# Side-chain replacements in a minibinder for a bacterial toxin 28 protein

The target is a bacterial toxin 28 domain-containing protein from Bacillales, possibly just one domain of it. Its site is a mostly helical surface where leucines and aromatic rings lie among charged side chains.

Target sequence: MNQQERTYSHLTEMDLKGAQRDLDGNPVPKPGGGYYDHAQEVSDAYRGLVDMKKSWEGVLRDPNLDTELRQLYTFKLDEVDVSMKKIEDMFAPHGGVFPPK

Starting minibinder, 76 residues: MSEEERSKARKFMLRAYIELRQMAKKGASSSEIAKRAKEKIKAFKKIFPNESELPKLFIDLVKSLAFFVFIVRINR

In silico complex, binder last:
């Protein structure tokens, strides 16, 4: 499973709803006790988005990249930026995506 | 494969991805986009049977689009 698959497997609608519940102080209970930590899963996935963005920015630095591929990777960066912004906005009232431990 | 044919394959992929993004902006579900993406991959492989790397890139691009569709929809 590549880095993109790992990252997006933890960014489903259910994961985002669970993360919002965690941030609001209403986490989902586990059947055997304790609570799921969807906020941590989304924060880890956000780190994956940062890494993928850096990789694609590297691809776009190639002045010889074919015009069509350049546009595809540009679309991809835009999509990641929108996704990262949403996650950042979700966590901002609660200390940010990487709060102090 | 000639550079002209490679360029045609890249253009096919770009146009296909643009169509999927337009579907996303018009409110298509992740399931609908995945179905259309599979159709584009099948058509690509019939037209460009010797181009094996571009379909892999297309699949990777489409995987992230599902999350983007969700994010765009909830920002309305």
């Amino acid at each position: 499973m590549n880095q993109q698959e790992r990252t997006y497997s933890h960014l489903t609608e259910m994961d985002l709803k669970g993360a919002q519940r965690d941030l609001d102080g209403n986490p989902v209970p586990k059947p055997g006790g304790g609570y799921y930590d969807h906020a941590q899963e989304v924060s880890d996935a956000y780190r994956g988005l940062v890494d993928m963005k850096k990789s694609w920015e590297g691809v776009l630095r190639d002045p010889n990249l074919d015009t069509e591929l350049r546009q595809l990777y540009t679309f991809k960066l835009d999509e990641v930026d929108v996704s990262m912004k949403k996650i950042e906005d979700m966590f901002a009232p609660h200390g940010g995506v990487f709060p102090p431990k | 494969m000639s550079e002209e044919e490679r360029s045609k394959a890249r253009k096919f992929m770009l146009r296909a991805y643009i169509e999927l993004r337009q579907m996303a902006k018009k409110g298509a579900s992740s399931s609908e986009i995945a179905k259309r993406a599979k159709e584009k991959i099948k058509a690509f492989k019939k037209i460009f049977p010797n181009e094996s790397e571009l379909p892999k890139l297309f699949i990777d691009l489409v995987k992230s689009l599902a999350f983007f569709v969700f994010i765009v929809r909830i920002n309305r």

The binder's helix 1 lies against the target's E68, L72 and F75. Helix 3 and the loop after it run from the target's Q4 and Y8 toward L16 and K86. All structures and binding effects described here are inferred by computation, not observed in experiments.

Each design makes one replacement in the parent, meaning the best binder so far.

1. What does L57->P do to a helix 3 leucine that only grazes the target's L69 and Y73? Predicted affinity falls sharply, and the binder cannot be placed reliably. Proline lacks the backbone hydrogen that a helix uses for bonding, so the damage probably lies in the binder's own fold.

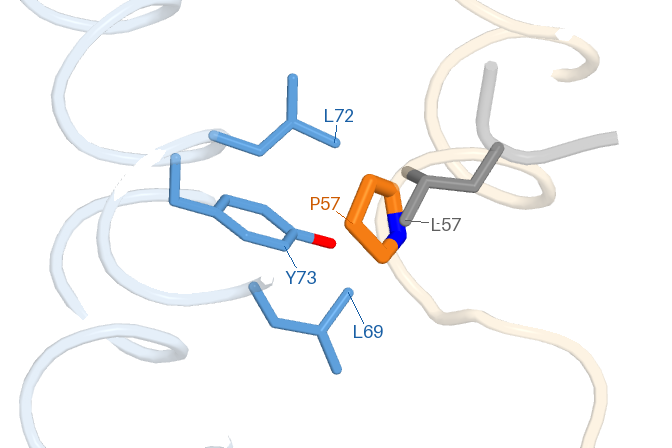
L57->P near the target's L69, L72 and Y73, with the old side chain gray, the new one orange and target residues blue. In every panel, a dashed line is a polar contact in that particular model; a bond that most other predictions lack is treated as absent in the text.

2. How does K63->Y fare, given that this helix 3 lysine forms a salt bridge with the target's E5? Predicted binding is greatly reduced. The tyrosine merely brushes the target's Y8, and a neutral ring seems a poor substitute for a positive charge beside a glutamate.

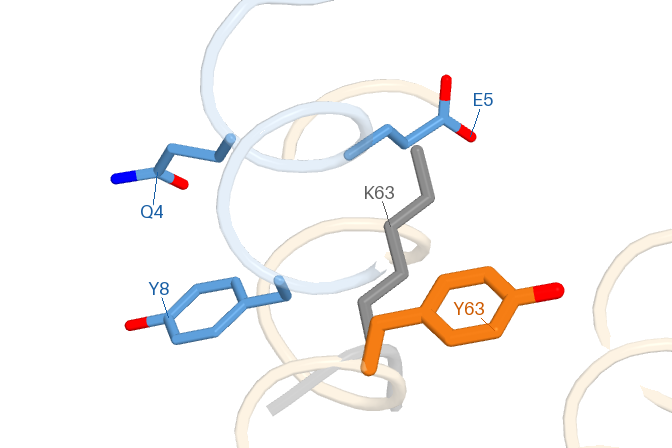
K63->Y with the target's Q4, E5 and Y8.

3. R21, in helix 1, rests on the target's F75 and pairs with its D78 and E79, so what follows from R21->W? The predicted effect is strongly negative, and no dependable arrangement of the complex emerges. Tryptophan could suit a neighboring ring, but the acids here probably call for a positive charge.

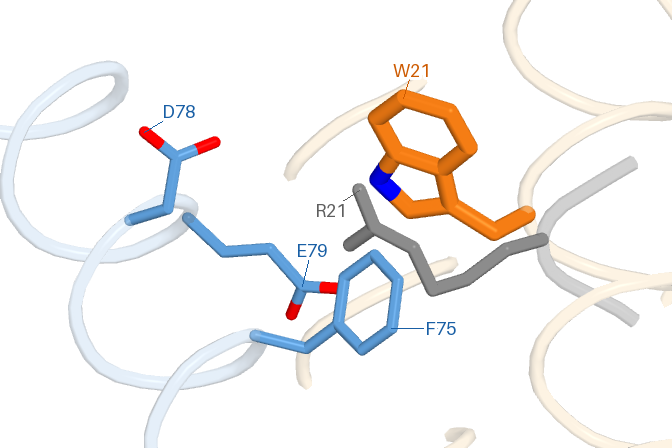
R21->W beside the target's F75, D78 and E79.

4. What happens with L14->S, where the helix 1 leucine nestles among the target's E68, Q71, L72 and F75? Predicted affinity is far lower, and the binder's position becomes uncertain. A small, polar serine likely leaves this space unfilled.

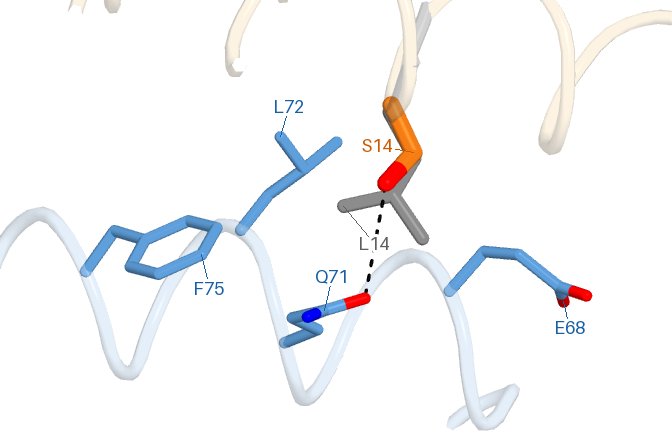
L14->S among the target's E68, Q71, L72 and F75.

5. Y17, in helix 1, touches the target's L72 and F75 and hydrogen-bonds to its E79. What comes of Y17->I? Predicted affinity rises sharply, and this design becomes the parent. Isoleucine keeps the nonpolar contacts without the hydrogen bond. Elsewhere, the binder's I71 reaches the target's S83 and its I74 reaches E13 and L16, although its R21 loses the target's D78. The smaller side chain may let the whole binder settle more favorably.

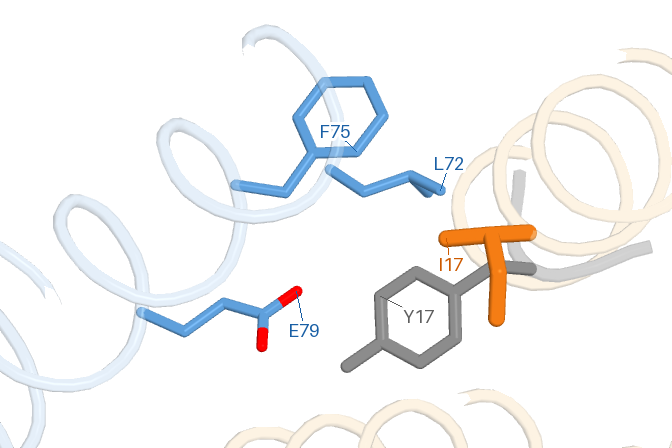
Y17->I with the target's L72, F75 and E79.

6. What does I74->W change in the loop after helix 3, where isoleucine now meets the target's E13 and L16? Predicted binding is improved, and the replacement joins I17 in the parent. Tryptophan lies against the target's L16 and M90 and makes a backbone hydrogen bond with K86. Its broad ring plausibly covers more of this nonpolar patch.

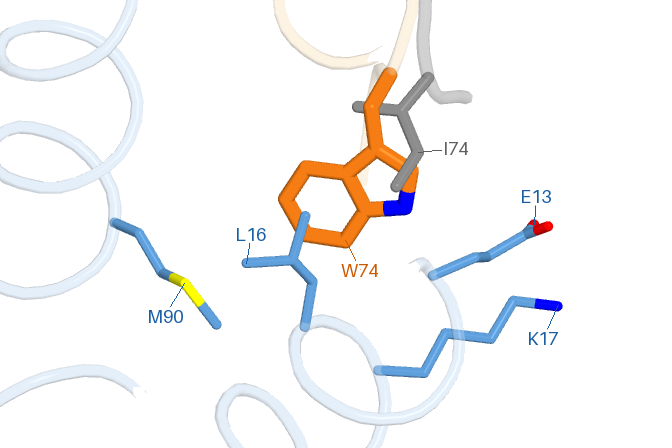
I74->W near the target's E13, L16, K17 and M90.

7. L61, in helix 3, leans on the target's L72 and K76, so how does L61->Y compare? Predicted binding is essentially unchanged, and the parent keeps leucine. Tyrosine contacts the target's F75, K76 and E79, hydrogen-bonding to the last, but leaves L72. The gains and losses may cancel.

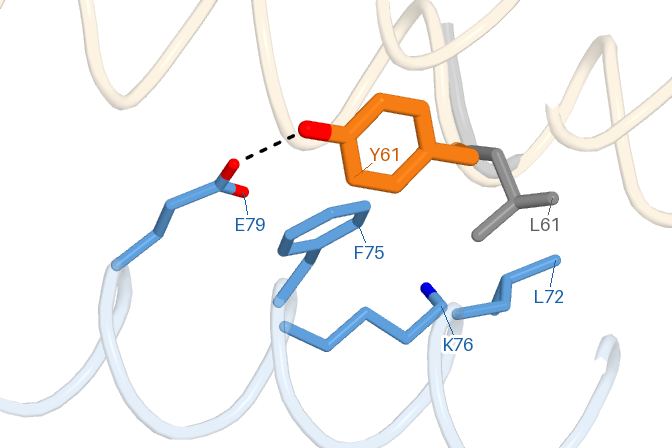
L61->Y with the target's L72, F75, K76 and E79.

8. What is the effect of R10->V, when this helix 1 arginine touches the target's L69 and forms salt bridges with its D66 and E68? Predicted affinity falls. Valine still meets the target's E68 and L69 but cannot pair with an acid, which likely accounts for the cost.

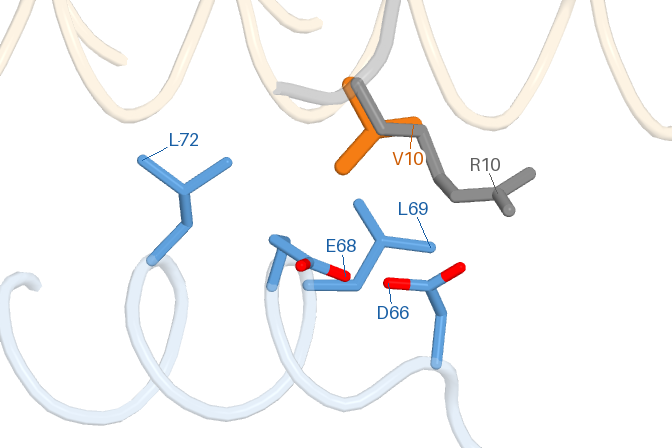
R10->V beside the target's D66, E68, L69 and L72.

9. The parent's L14 contacts the target's E68, Q71 and L72. What about its isomer, through L14->I? The replacement is predicted to destabilize the complex greatly. The same neighbors remain, but the binder's R10 loses its salt bridge to the target's E68, and its I17 leaves the target's L72. Together with the serine design, this suggests that leucine's shape matters as well as its nonpolar character.

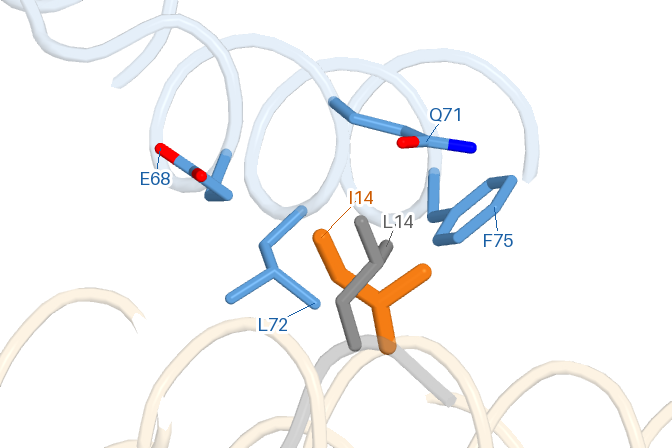
L14->I among the target's E68, Q71, L72 and F75.

10. How does M13->I play out at a helix 1 methionine that touches the target's L72? Predicted affinity stays about level, and methionine is retained. Isoleucine makes the same contact, so either nonpolar side chain seems adequate.

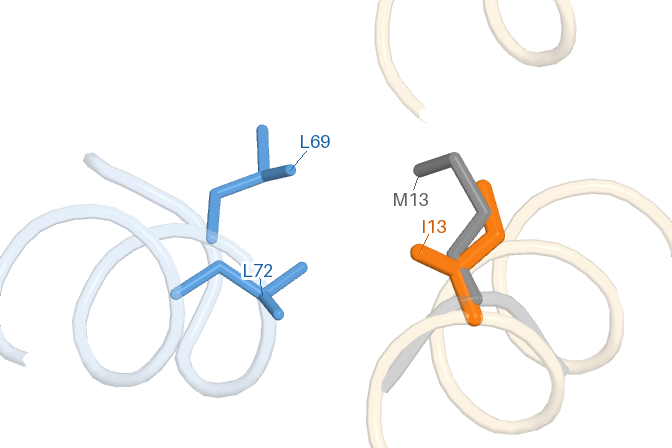
M13->I near the target's L69 and L72.

11. I18, in helix 1, sits against the target's F75, so what does I18->L bring? Predicted affinity is lower. Leucine still touches that ring, and the local contact does not explain the result. Some distant hydrogen bonds change, including the loss of one between the binder's S64 and the target's Y8, but their role is unclear.

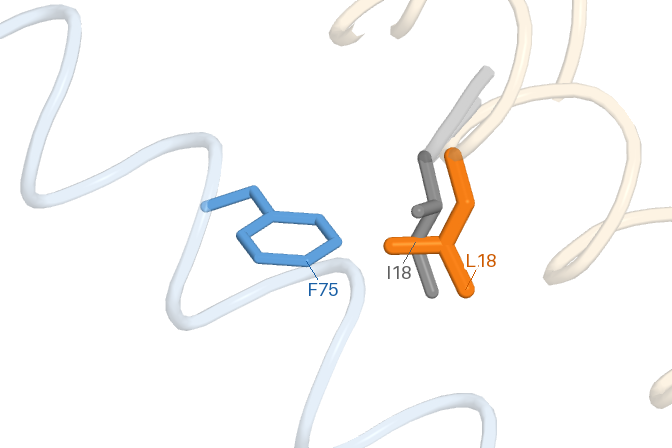
I18->L beside the target's F75.

12. What results from F68->I, where the helix 3 ring covers the target's E79 and V82? Predicted binding is much reduced. Isoleucine reaches both residues, yet the binder's M13 and I71 lose the target's L72 and S83, respectively. The flat ring may help seat the binder in a way that a branched side chain cannot.

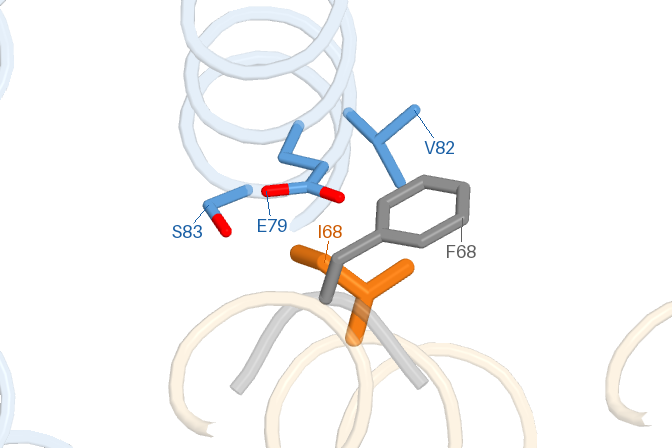
F68->I with the target's E79, V82 and S83.

13. The parent's S64, in helix 3, hydrogen-bonds to the target's Y8. Where does S64->T lead? The predicted effect is roughly neutral, so serine stays. Threonine hydrogen-bonds to the target's Q4 and K76 and touches W56, while the binder's W74 loses its backbone bond with the target's K86. This looks like an even trade.

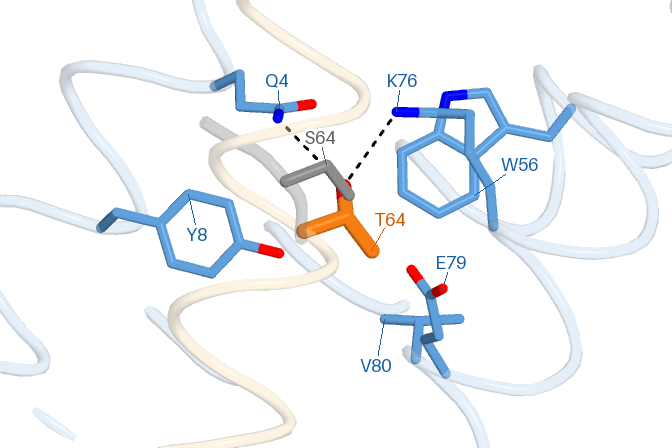
S64->T among the target's Q4, Y8, W56, K76, E79 and V80.

14. What does F70->A do where a helix 3 phenylalanine spans the target's T12, E13 and L16? Predicted affinity falls steeply. Alanine scarcely reaches the target's L16, presumably leaving exposed the surface that the ring covers in the parent.

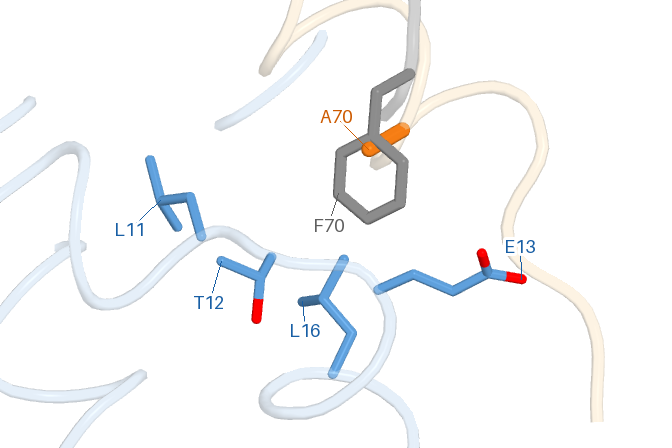
F70->A near the target's L11, T12, E13 and L16.

15. I71, in helix 3, lies along the target's S83 and K86, so how does I71->H turn out? The predicted effect is large and negative. Histidine touches the target's L11 and has a backbone hydrogen bond with K86, but the binder's F70 loses the target's L16. A polar ring probably fits poorly here and disturbs its neighbor.

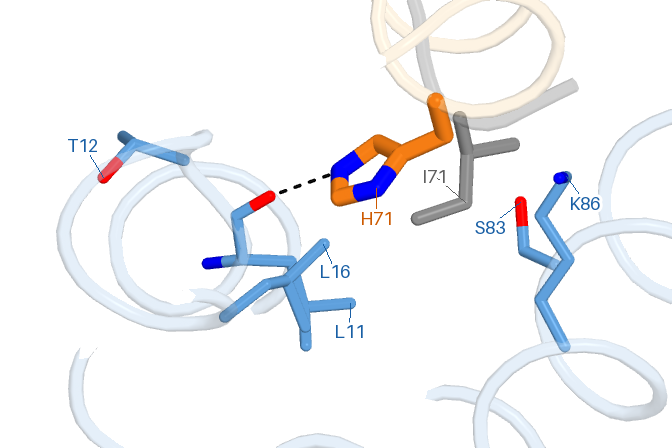
I71->H with the target's L11, T12, L16, S83 and K86.

16. What follows from L65->G, at a helix 3 leucine in only glancing contact with the target's E79? Predicted affinity is much lower, with no reliable placement of the binder. Glycine makes a helix more flexible and offers no side chain for internal packing, so a weakened fold is the likely cause.

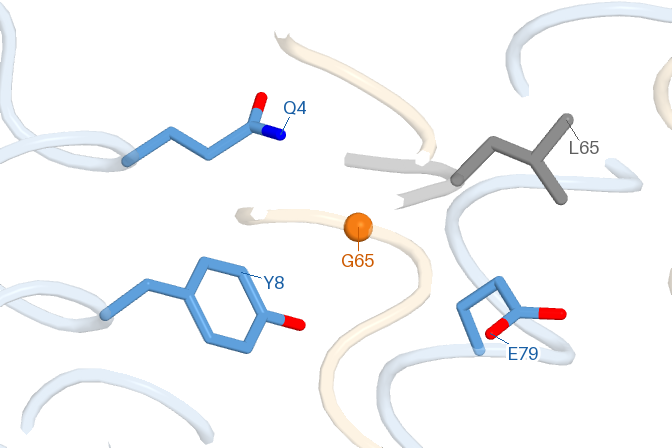
L65->G near the target's Q4, Y8 and E79.

17. How does F68->N affect the position whose ring rests on the target's E79 and V82? It is predicted to destabilize the complex severely. Asparagine touches the target's E79 and hydrogen-bonds to its backbone, but loses V82. As with isoleucine, the missing ingredient seems to be a broad aromatic face.

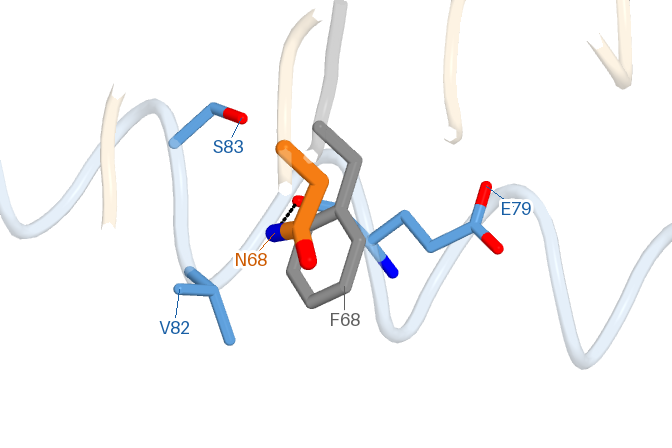
F68->N beside the target's E79, V82 and S83.

18. The parent's R21 contacts the target's F75 and pairs with its E79. What happens with R21->Y? Predicted binding is sharply reduced. Tyrosine keeps the ring contact without the salt bridge, and the binder shifts, its K11 pairing with the target's D66 and E68. Like the tryptophan design, this suggests that arginine's charge helps hold helix 1 in position.

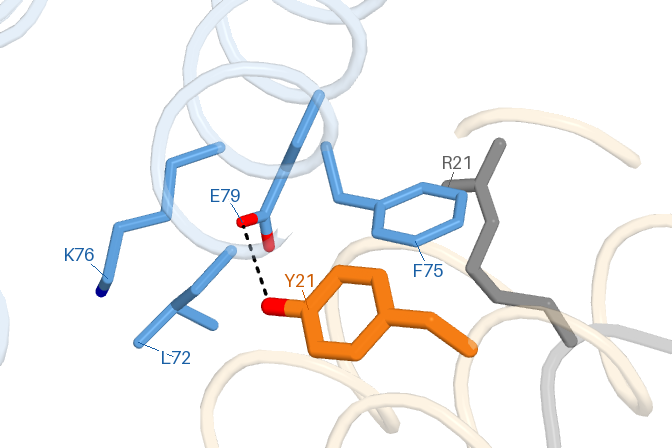
R21->Y with the target's L72, F75, K76 and E79.

19. What does S64->D make of the serine that hydrogen-bonds to the target's Y8? Predicted affinity rises, and this design becomes the parent. Aspartate keeps that bond, adds one to the target's Q4, touches W56 and forms a salt bridge with K76. Threonine reaches similar neighbors without a predicted gain, so the negative charge, perhaps with the retained bond, is the likely advantage.

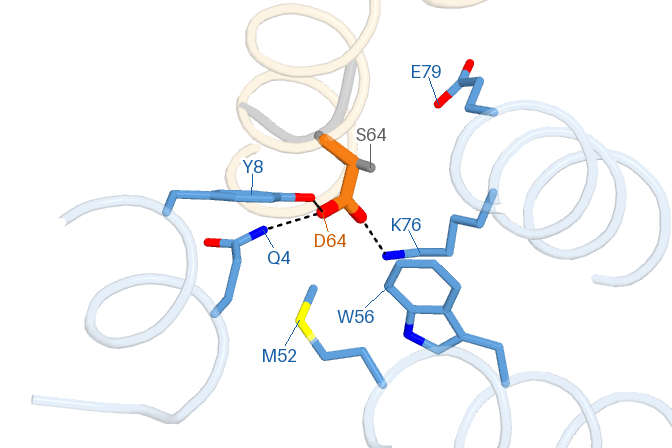
S64->D among the target's Q4, Y8, M52, W56, K76 and E79.

The best design overall carries Y17->I, I74->W and S64->D. Its predicted affinity is far higher than that of the start, and its interface is modelled with confidence.

Final sequence: MSEEERSKARKFMLRAIIELRQMAKKGASSSEIAKRAKEKIKAFKKIFPNESELPKLFIDLVKDLAFFVFIVRWNR

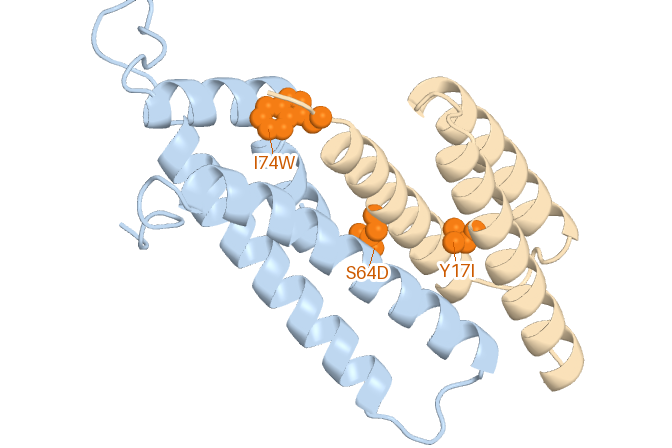
The whole final complex, with the target pale blue, the binder pale orange and the side chains that differ from the start as orange spheres.

What does this target want from a binder? Along helix 1, the predictions favor closely fitted aliphatic side chains facing the target's L72 and F75: leucine at 14 and isoleucine at 17 and 18. Arginines at 10 and 21 flank them and pair with the target's D66, E68 and E79.

Along helix 3, they favor lysine at 63 for the target's E5 and aspartate at 64 for its K76. Beyond these come large nonpolar side chains: phenylalanine at 68 and 70, isoleucine at 71 and tryptophan at loop position 74, covering the target around L16, V82 and K86. Binder positions 13 and 61 allow some latitude.

The predictions argue against removing the paired charges, shrinking the phenylalanines, swapping leucine and isoleucine at 14 or 18, and placing polar side chains at 14, 68 or 71. They also disfavor proline at 57 and glycine at 65, where helix 3 probably needs support even though direct contact with the target is light.